The target is a bacterial ParB/Spo0J HTH domain-containing protein.

Target sequence: MAADFPRDLAEKIEAQKISYGAALSLRFLDETGREAACAFLEELRPSSSLMKEFAQHMVDISKKDGITAGEIIDGLKDITRARSSRKIKTEKVRHALRVRRFPLLTEKENELKDAVKKLSLSQNLSLNYPENMEGKKVSLVIRFKNIAELQKSLDEIKKKSDQLDEFLEIL

Starting nanobody (VHH), numbered sequentially along the chain: EVQLVESGGGLVQPGGSLTLSCAASGFTFSTSLMAWYRQAPGKKRELVAVIYSGGNTYYMDSVKGRFTISRDNAKNSVYLQMNSLRAEDTAVYYCAALQIGEIDLSWGQGTLVTVSS

Here is the predicted structure of the unmutated complex.
Amino acid sequence: MAADFPRDLAEKIEAQKISYGAALSLRFLDETGREAACAFLEELRPSSSLMKEFAQHMVDISKKDGITAGEIIDGLKDITRARSSRKIKTEKVRHALRVRRFPLLTEKENELKDAVKKLSLSQNLSLNYPENMEGKKVSLVIRFKNIAELQKSLDEIKKKSDQLDEFLEIL
Amino acid sequence: EVQLVESGGGLVQPGGSLTLSCAASGFTFSTSLMAWYRQAPGKKRELVAVIYSGGNTYYMDSVKGRFTISRDNAKNSVYLQMNSLRAEDTAVYYCAALQIGEIDLSWGQGTLVTVSS
């Protein structure tokens, strides 16, 4: 899928300095944040898959914590300015970003996963809750080929409304 | 040196209220994730509330609607307003911080809250 990128990202993709996968996340940063994130990634030179992962972490942390990409990168300076090899720096950056992106999540996410399993939704229904506990809105997607299938799905949702209400209280 | 100093603990009746405070120093407070934990006697330390740098909050289910976490970046302080206190809220309450780039929480010394008739 071709997506419109800000010109600064488009130029870095063409120059092979930033991977397409990383740019998909970085486009959600403002210009200053994109500039800081790109400089960081170009200096660290992680693999393409890690570049994508780091971009995703920085955007999510920035959005969830309400801090800029520049502030995130400044917090990593003790790692990036060390005399360690680039491989060691990359591993430490990965760990620090993961810990900050997913702090304190384990028991709450397990509770949400268990609640989704208890709903036992039919295969053509999916319930999507906010990633990383951002917001309280959920999405319910119904895939159907005909009206009979849709009506069956609506009946299932109506029958499970108490369970859905319990699920929303977990959020 | 990182320092987190809790205050405001004490003895309170069921249904009562307390405000805990945590004064922070020695690190960049404004970009740190701040949290309150508690540890009742004989139990593991458990998360009570989190406040993110931008002000978003998260609470354990048993304290939702009763406890409010807040922060004042100008004073490098985090607060926990505890209302409608119950006996099961009795614990040592700890202030905790997670700096960007760190993998372990920094901890305060704790302040005791006792909810008893």

All structures and binding outcomes described here are computed predictions, and none has been measured.

## Design 1: Y52R and I100S

Mutating the starting nanobody with Y52R in CDR2 and I100S in CDR3 makes predicted binding much weaker. Originally, Y52 hydrogen-bonds to target K64 and lies against K64, D65 and P103, while I100 rests on target I67, I72, G75 and R100. The variant cannot be placed reliably on the target. Lost aromatic and aliphatic packing is a plausible cause, but the mutations cannot be judged separately.

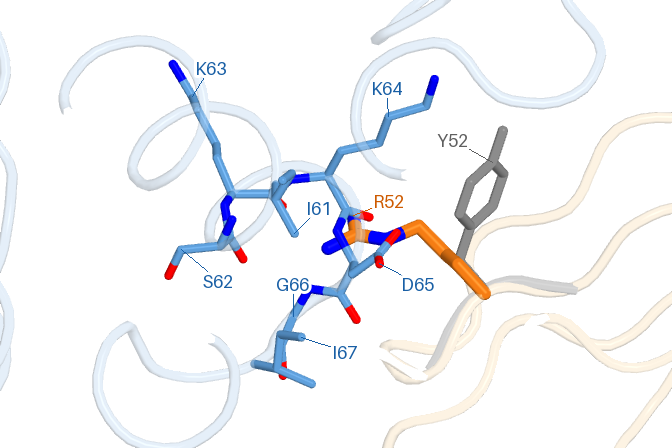
Y52R, with the variant overlaid on the earlier pose near target K63, K64 and D65; the old side chain is gray, the new one orange and the target residues blue. Dashes in these pictures mark polar contacts in a single prediction; only those that persist from model to model count as bonds in the text.

## Design 2: Y58K

The CDR2 mutation Y58K is favored by the calculation, and this design becomes the current lead. Neither tyrosine nor lysine keeps a steady contact with the target here, so the contacts do not explain the gain.

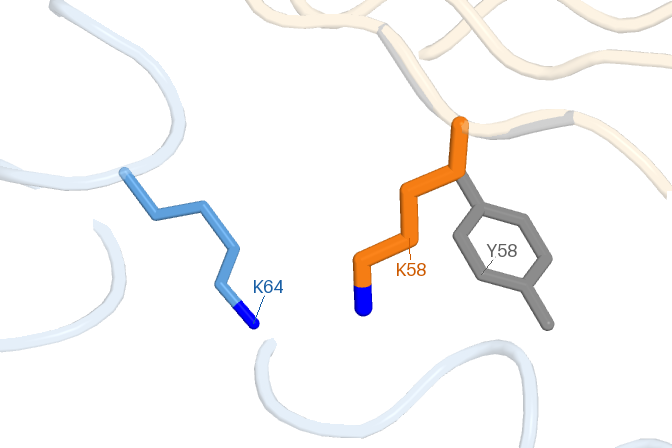
Y58K near target K64, with the old binder overlaid on the new pose.

## Design 3: I100V and G101A

With I100V and G101A in CDR3, computed binding goes down sharply from the current lead. The shorter valine still meets target I72 and G75 but no longer reaches I67 or R100. Binder G101 only grazes target G75, L76, I79 and A96, whereas alanine settles against L76. Binder Y52 also loses its packing with target K64. Reduced coverage at position 100 may be responsible, although the added methyl at 101 could also disturb the loop.

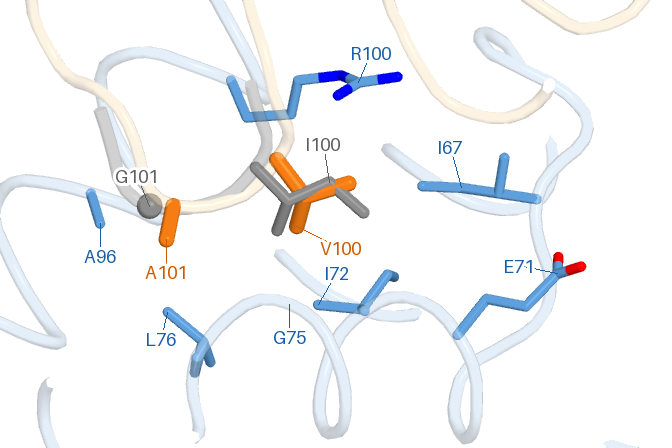
I100V and G101A among target I67, I72, G75, L76 and R100.

## Design 4: Y52G and G101W

Pairing Y52G in CDR2 with G101W in CDR3 is strongly disfavored by the calculation. Glycine removes the ring that lies against target K64, D65 and P103, and tryptophan adds bulk where the loop passes close to the target's helices. Either could spoil the fit, but no dependable pose emerges to show how.

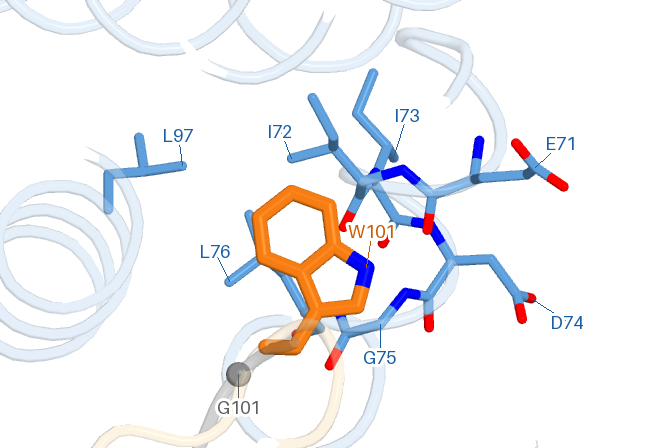
G101W, with the variant overlaid on the earlier pose near target I72, G75 and L76.

## Design 5: I100P and I103V

Predicted affinity decreases greatly when CDR3 carries I100P and I103V. In the current lead, I100 covers the target patch around I67 and I72, and binder I103 sits by the helix bearing target H95 and V99. The variant's placement is uncertain. Both replacements offer less hydrophobic surface, and proline also restricts the backbone, so either may contribute.

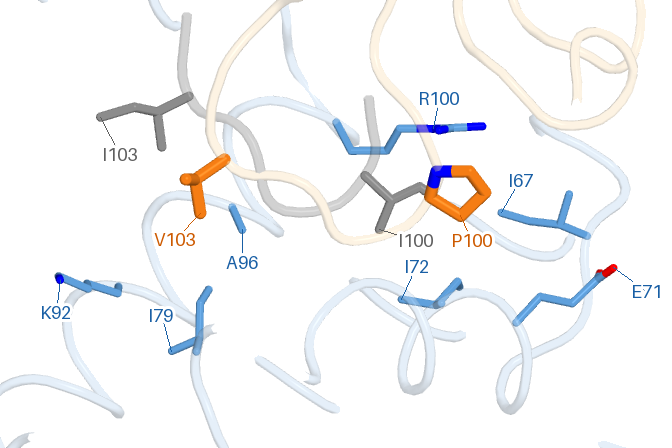
I100P and I103V with target I67, I72, I79, A96 and R100.

## Design 6: Y52N

On its own, Y52N in CDR2 gives much weaker predicted binding. Asparagine hydrogen-bonds to target D65 and the K64 backbone and stays against D65, but it lacks the tyrosine's packing with target K64 and P103. Binder S53 exchanges one hydrogen bond to target D65 for another, and binder T31 loses target E71. The new polar contacts apparently cannot replace the broad surface of an aromatic ring.

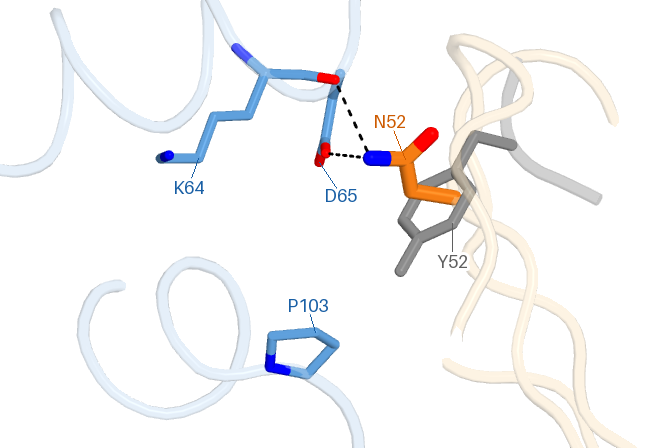
Y52N beside target K64, D65 and P103.

## Design 7: G54R and L105K

With G54R in CDR2 and L105K in CDR3, predicted affinity increases. Both join Y58K in the current lead.

R54 keeps the glycine's backbone-to-backbone hydrogen bond with target D65, adds a hydrogen bond to the target K63 backbone and lies against G66. Binder L105 has no persistent partner, whereas K105 forms a salt bridge with target E107. These additions appear to outweigh the loss of binder Y52's contact with target P103 and binder N56's hydrogen bond to the target K64 backbone. How the benefit divides between the mutations is unresolved.

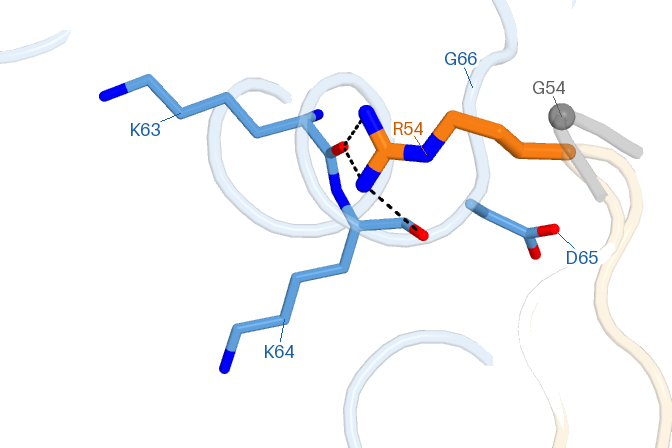
G54R alongside target K63, K64, D65 and G66.

## Design 8: I100D

Introducing I100D into CDR3 sends computed binding far below that of the current lead. The isoleucine sits against target I67, I72 and G75, while the aspartate variant has no well-defined bound position. A carboxylate is costly to remove from water, and this nonpolar patch probably offers little in return.

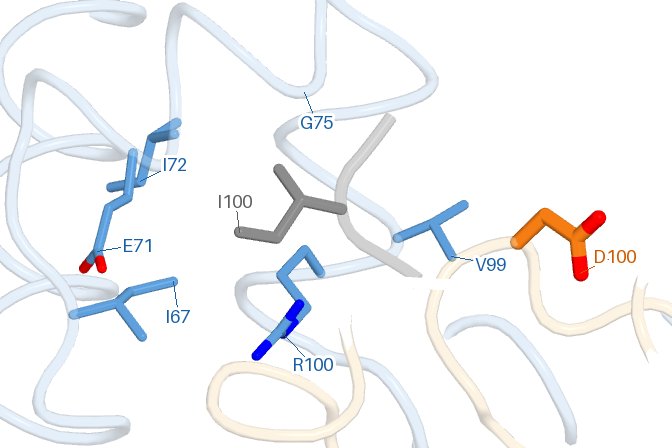
I100D, with the variant overlaid on the earlier pose near target I67, I72 and G75.

## Design 9: I100R

I100R, at the same position, is heavily disfavored by the calculation. The nanobody adopts a different pose, in which arginine contacts target K136 and L171 and hydrogen-bonds to the L171 backbone, away from I67, I72 and G75. Together with I100D, this suggests that the original patch needs a hydrophobic partner and accommodates neither charge.

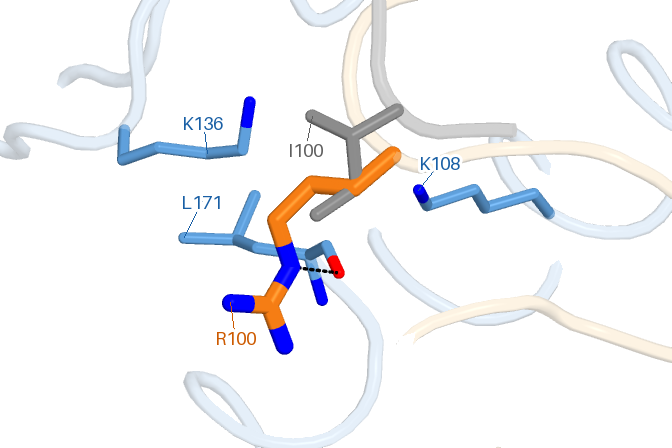
I100R near target K108, K136 and L171, with the old binder overlaid on the new pose.

## Design 10: S53G

Predicted binding is weaker with S53G in CDR2. Glycine retains the backbone hydrogen bond to target D65 but gives up the serine's packing against that residue, and binder R54 loses its hydrogen bond to the target K63 backbone. The small serine side chain may both fill space and steady a loop that glycine leaves more flexible.

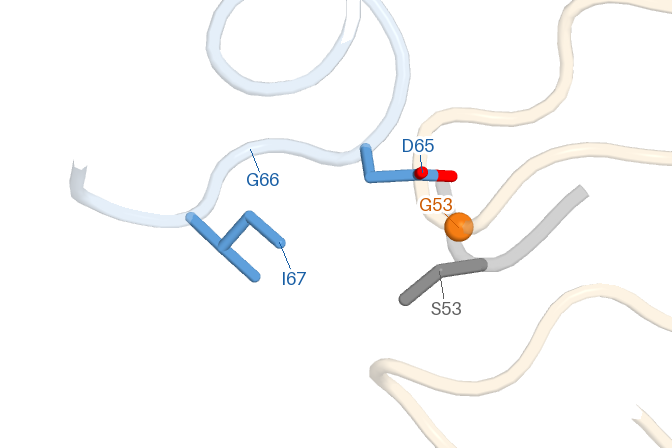
S53G next to target D65, G66 and I67.

## Design 11: T31N and L98F

Combining T31N in CDR1 with L98F in CDR3 causes a large decrease in predicted affinity. N31 keeps the backbone hydrogen bond to target R100 but loses the threonine's contacts with target I67 and E71. F98, like leucine, rests on target V99.

The surrounding interface shifts as well. Binder L33 moves from target P103 to R100, while binder L47 and V50 gain target E107 and P103, respectively. Binder R54 loses its bond to the target K63 backbone, and binder I103 loses target V99. This design alone cannot assign the cost to either mutation.

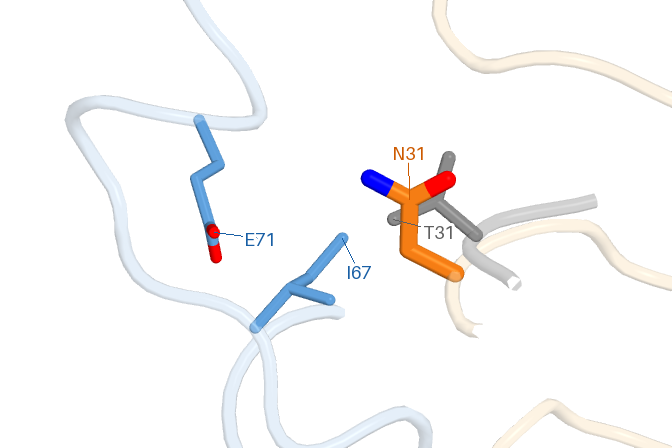
T31N with target I67 and E71.

## Design 12: N56M and I103M

Computed binding goes down with N56M in CDR2 and I103M in CDR3. Either residue at position 56 only brushes target K64. Binder I103 contacts target H95, A96 and V99, whereas methionine keeps H95 and trades the others for K92. Binder Y52 regains target P103. The altered contacts at binder position 103 suggest that branched isoleucine fits this helix better, though an effect of N56M cannot be excluded.

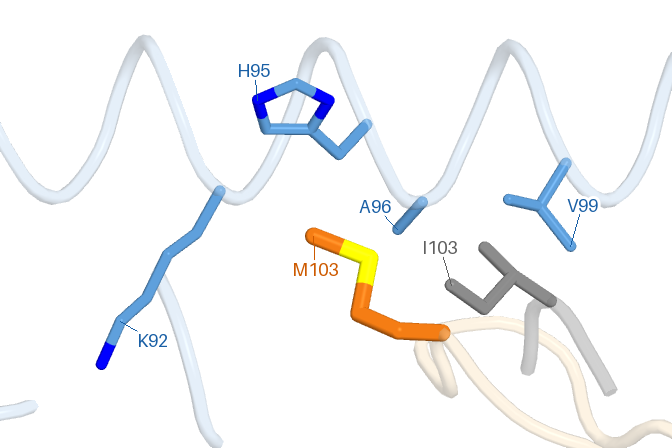
I103M beside target K92, H95, A96 and V99.

## Design 13: S53N and R54L

The adjacent CDR2 mutations S53N and R54L leave predicted binding far weaker. N53 stays against target D65 and hydrogen-bonds to its backbone and to target R100. L54 touches target D65 and G66 but lacks the arginine residue's hydrogen bonds with the K63 and D65 backbones. Losing those bonds may loosen CDR2, although the larger residue at 53 could also displace the loop.

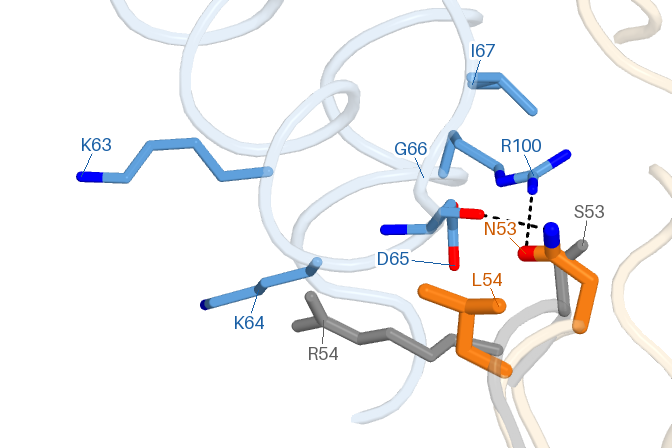
S53N and R54L with target K63, D65, G66 and R100.

## Design 14: T31N

When T31N is the only mutation, predicted affinity decreases steeply. As in design 11, this CDR1 residue keeps its backbone hydrogen bond to target R100 and loses contact with target I67 and E71. Threonine's methyl-bearing branch probably supplies a fit that the more polar asparagine cannot. T31N is therefore enough to cause a large drop, and the effect of L98F by itself stays unknown.

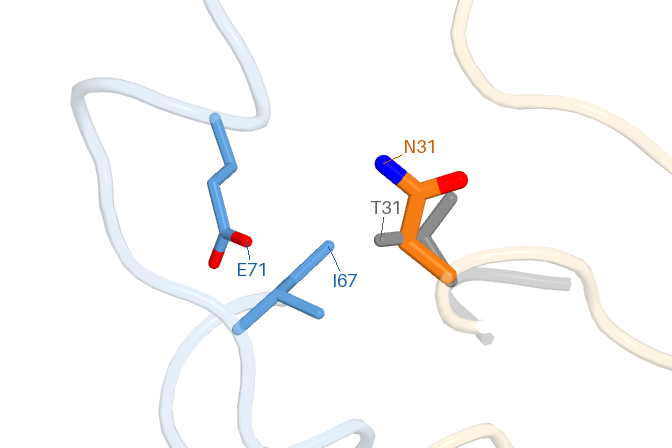
T31N near target I67 and E71.

## Design 15: E102F and K105N

The calculation strongly disfavors E102F with K105N, both in CDR3. Binder position 102 makes only glancing contact with target V99, as either glutamate or phenylalanine. At 105, asparagine loses the salt bridge to target E107 and finds no steady replacement. That loss is the most visible explanation, but E102F may also affect the loop's shape.

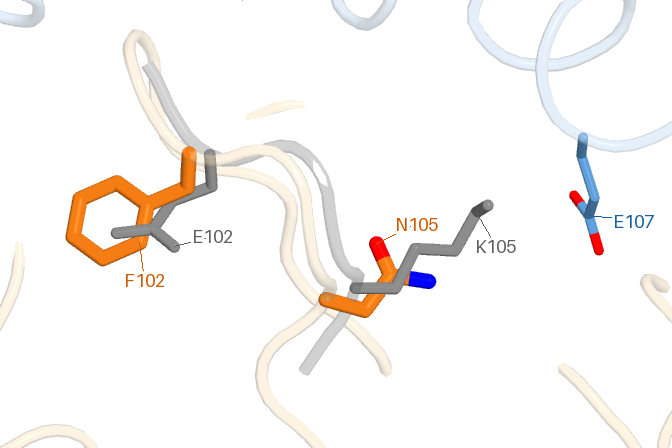
E102F and K105N with target E107.

## Design 16: L33I

L33I in CDR1 leaves computed binding essentially unchanged, and the current lead is retained. Isoleucine keeps the leucine's contact with target P103 and adds target R100. Binder Y52 and R54 gain packing with target P103 and D65, respectively, while framework L47 loses target L104. These changes appear to balance, suggesting that either aliphatic isomer suits the site.

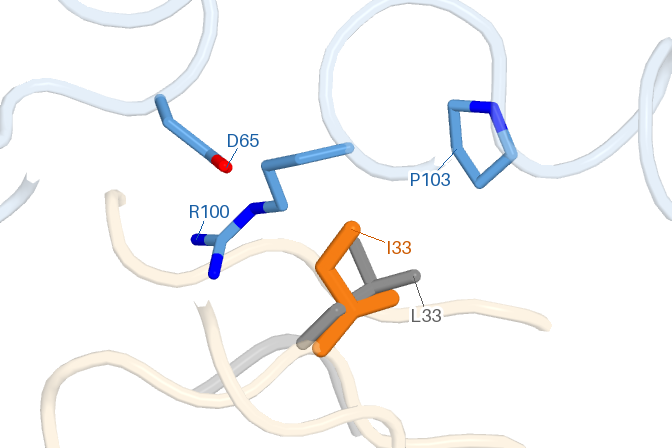
L33I among target D65, R100 and P103.

## Final design and target preferences

The best design overall is design 7, which carries G54R, Y58K and L105K. Its predicted binding is much stronger than that of the starting nanobody, and its interface is modelled with moderate confidence.

Final sequence: EVQLVESGGGLVQPGGSLTLSCAASGFTFSTSLMAWYRQAPGKKRELVAVIYSRGNTKYMDSVKGRFTISRDNAKNSVYLQMNSLRAEDTAVYYCAALQIGEIDKSWGQGTLVTVSS

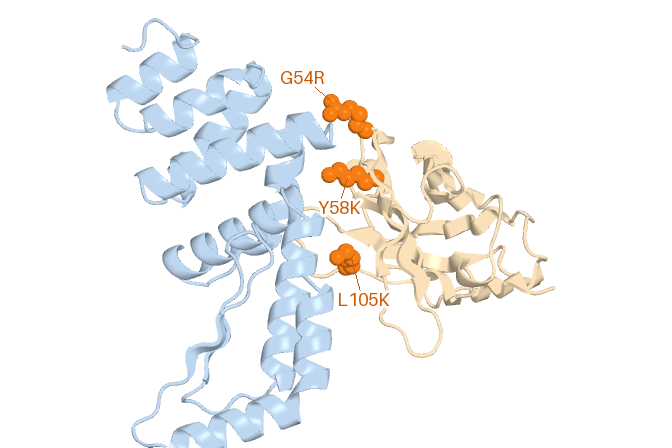
The whole final complex, with the target pale blue, the binder pale orange and the side chains that differ from the start shown as orange spheres.

The predictions favor a binder that combines close-fitting nonpolar side chains with hydrogen bonds and complementary charge. The clearest preferences, each supported by a single mutation, are isoleucine at 100 against target I67, I72 and G75, tyrosine at 52 against target D65, and threonine at 31 against target I67 and E71. Serine is also preferred to glycine at 53, beside target D65.

Paired mutations give more tentative support to arginine at 54 for bonding to the target backbone, lysine at 105 opposite target E107, and isoleucine at 103 against target H95, A96 and V99. Lysine at 58 is favored without a steady contact, and position 33 accepts leucine or isoleucine. The modelled interface also pairs binder L98 with target V99, and framework Y37, K44 and L47 with target E107, E111 and L104, respectively, though their individual importance is untested.

The predictions argue against a charge at binder position 100, asparagine at 31 or 52, and glycine at 53. They also disfavor combinations that shorten I100, enlarge G101, or remove the basic side chains at 54 or 105.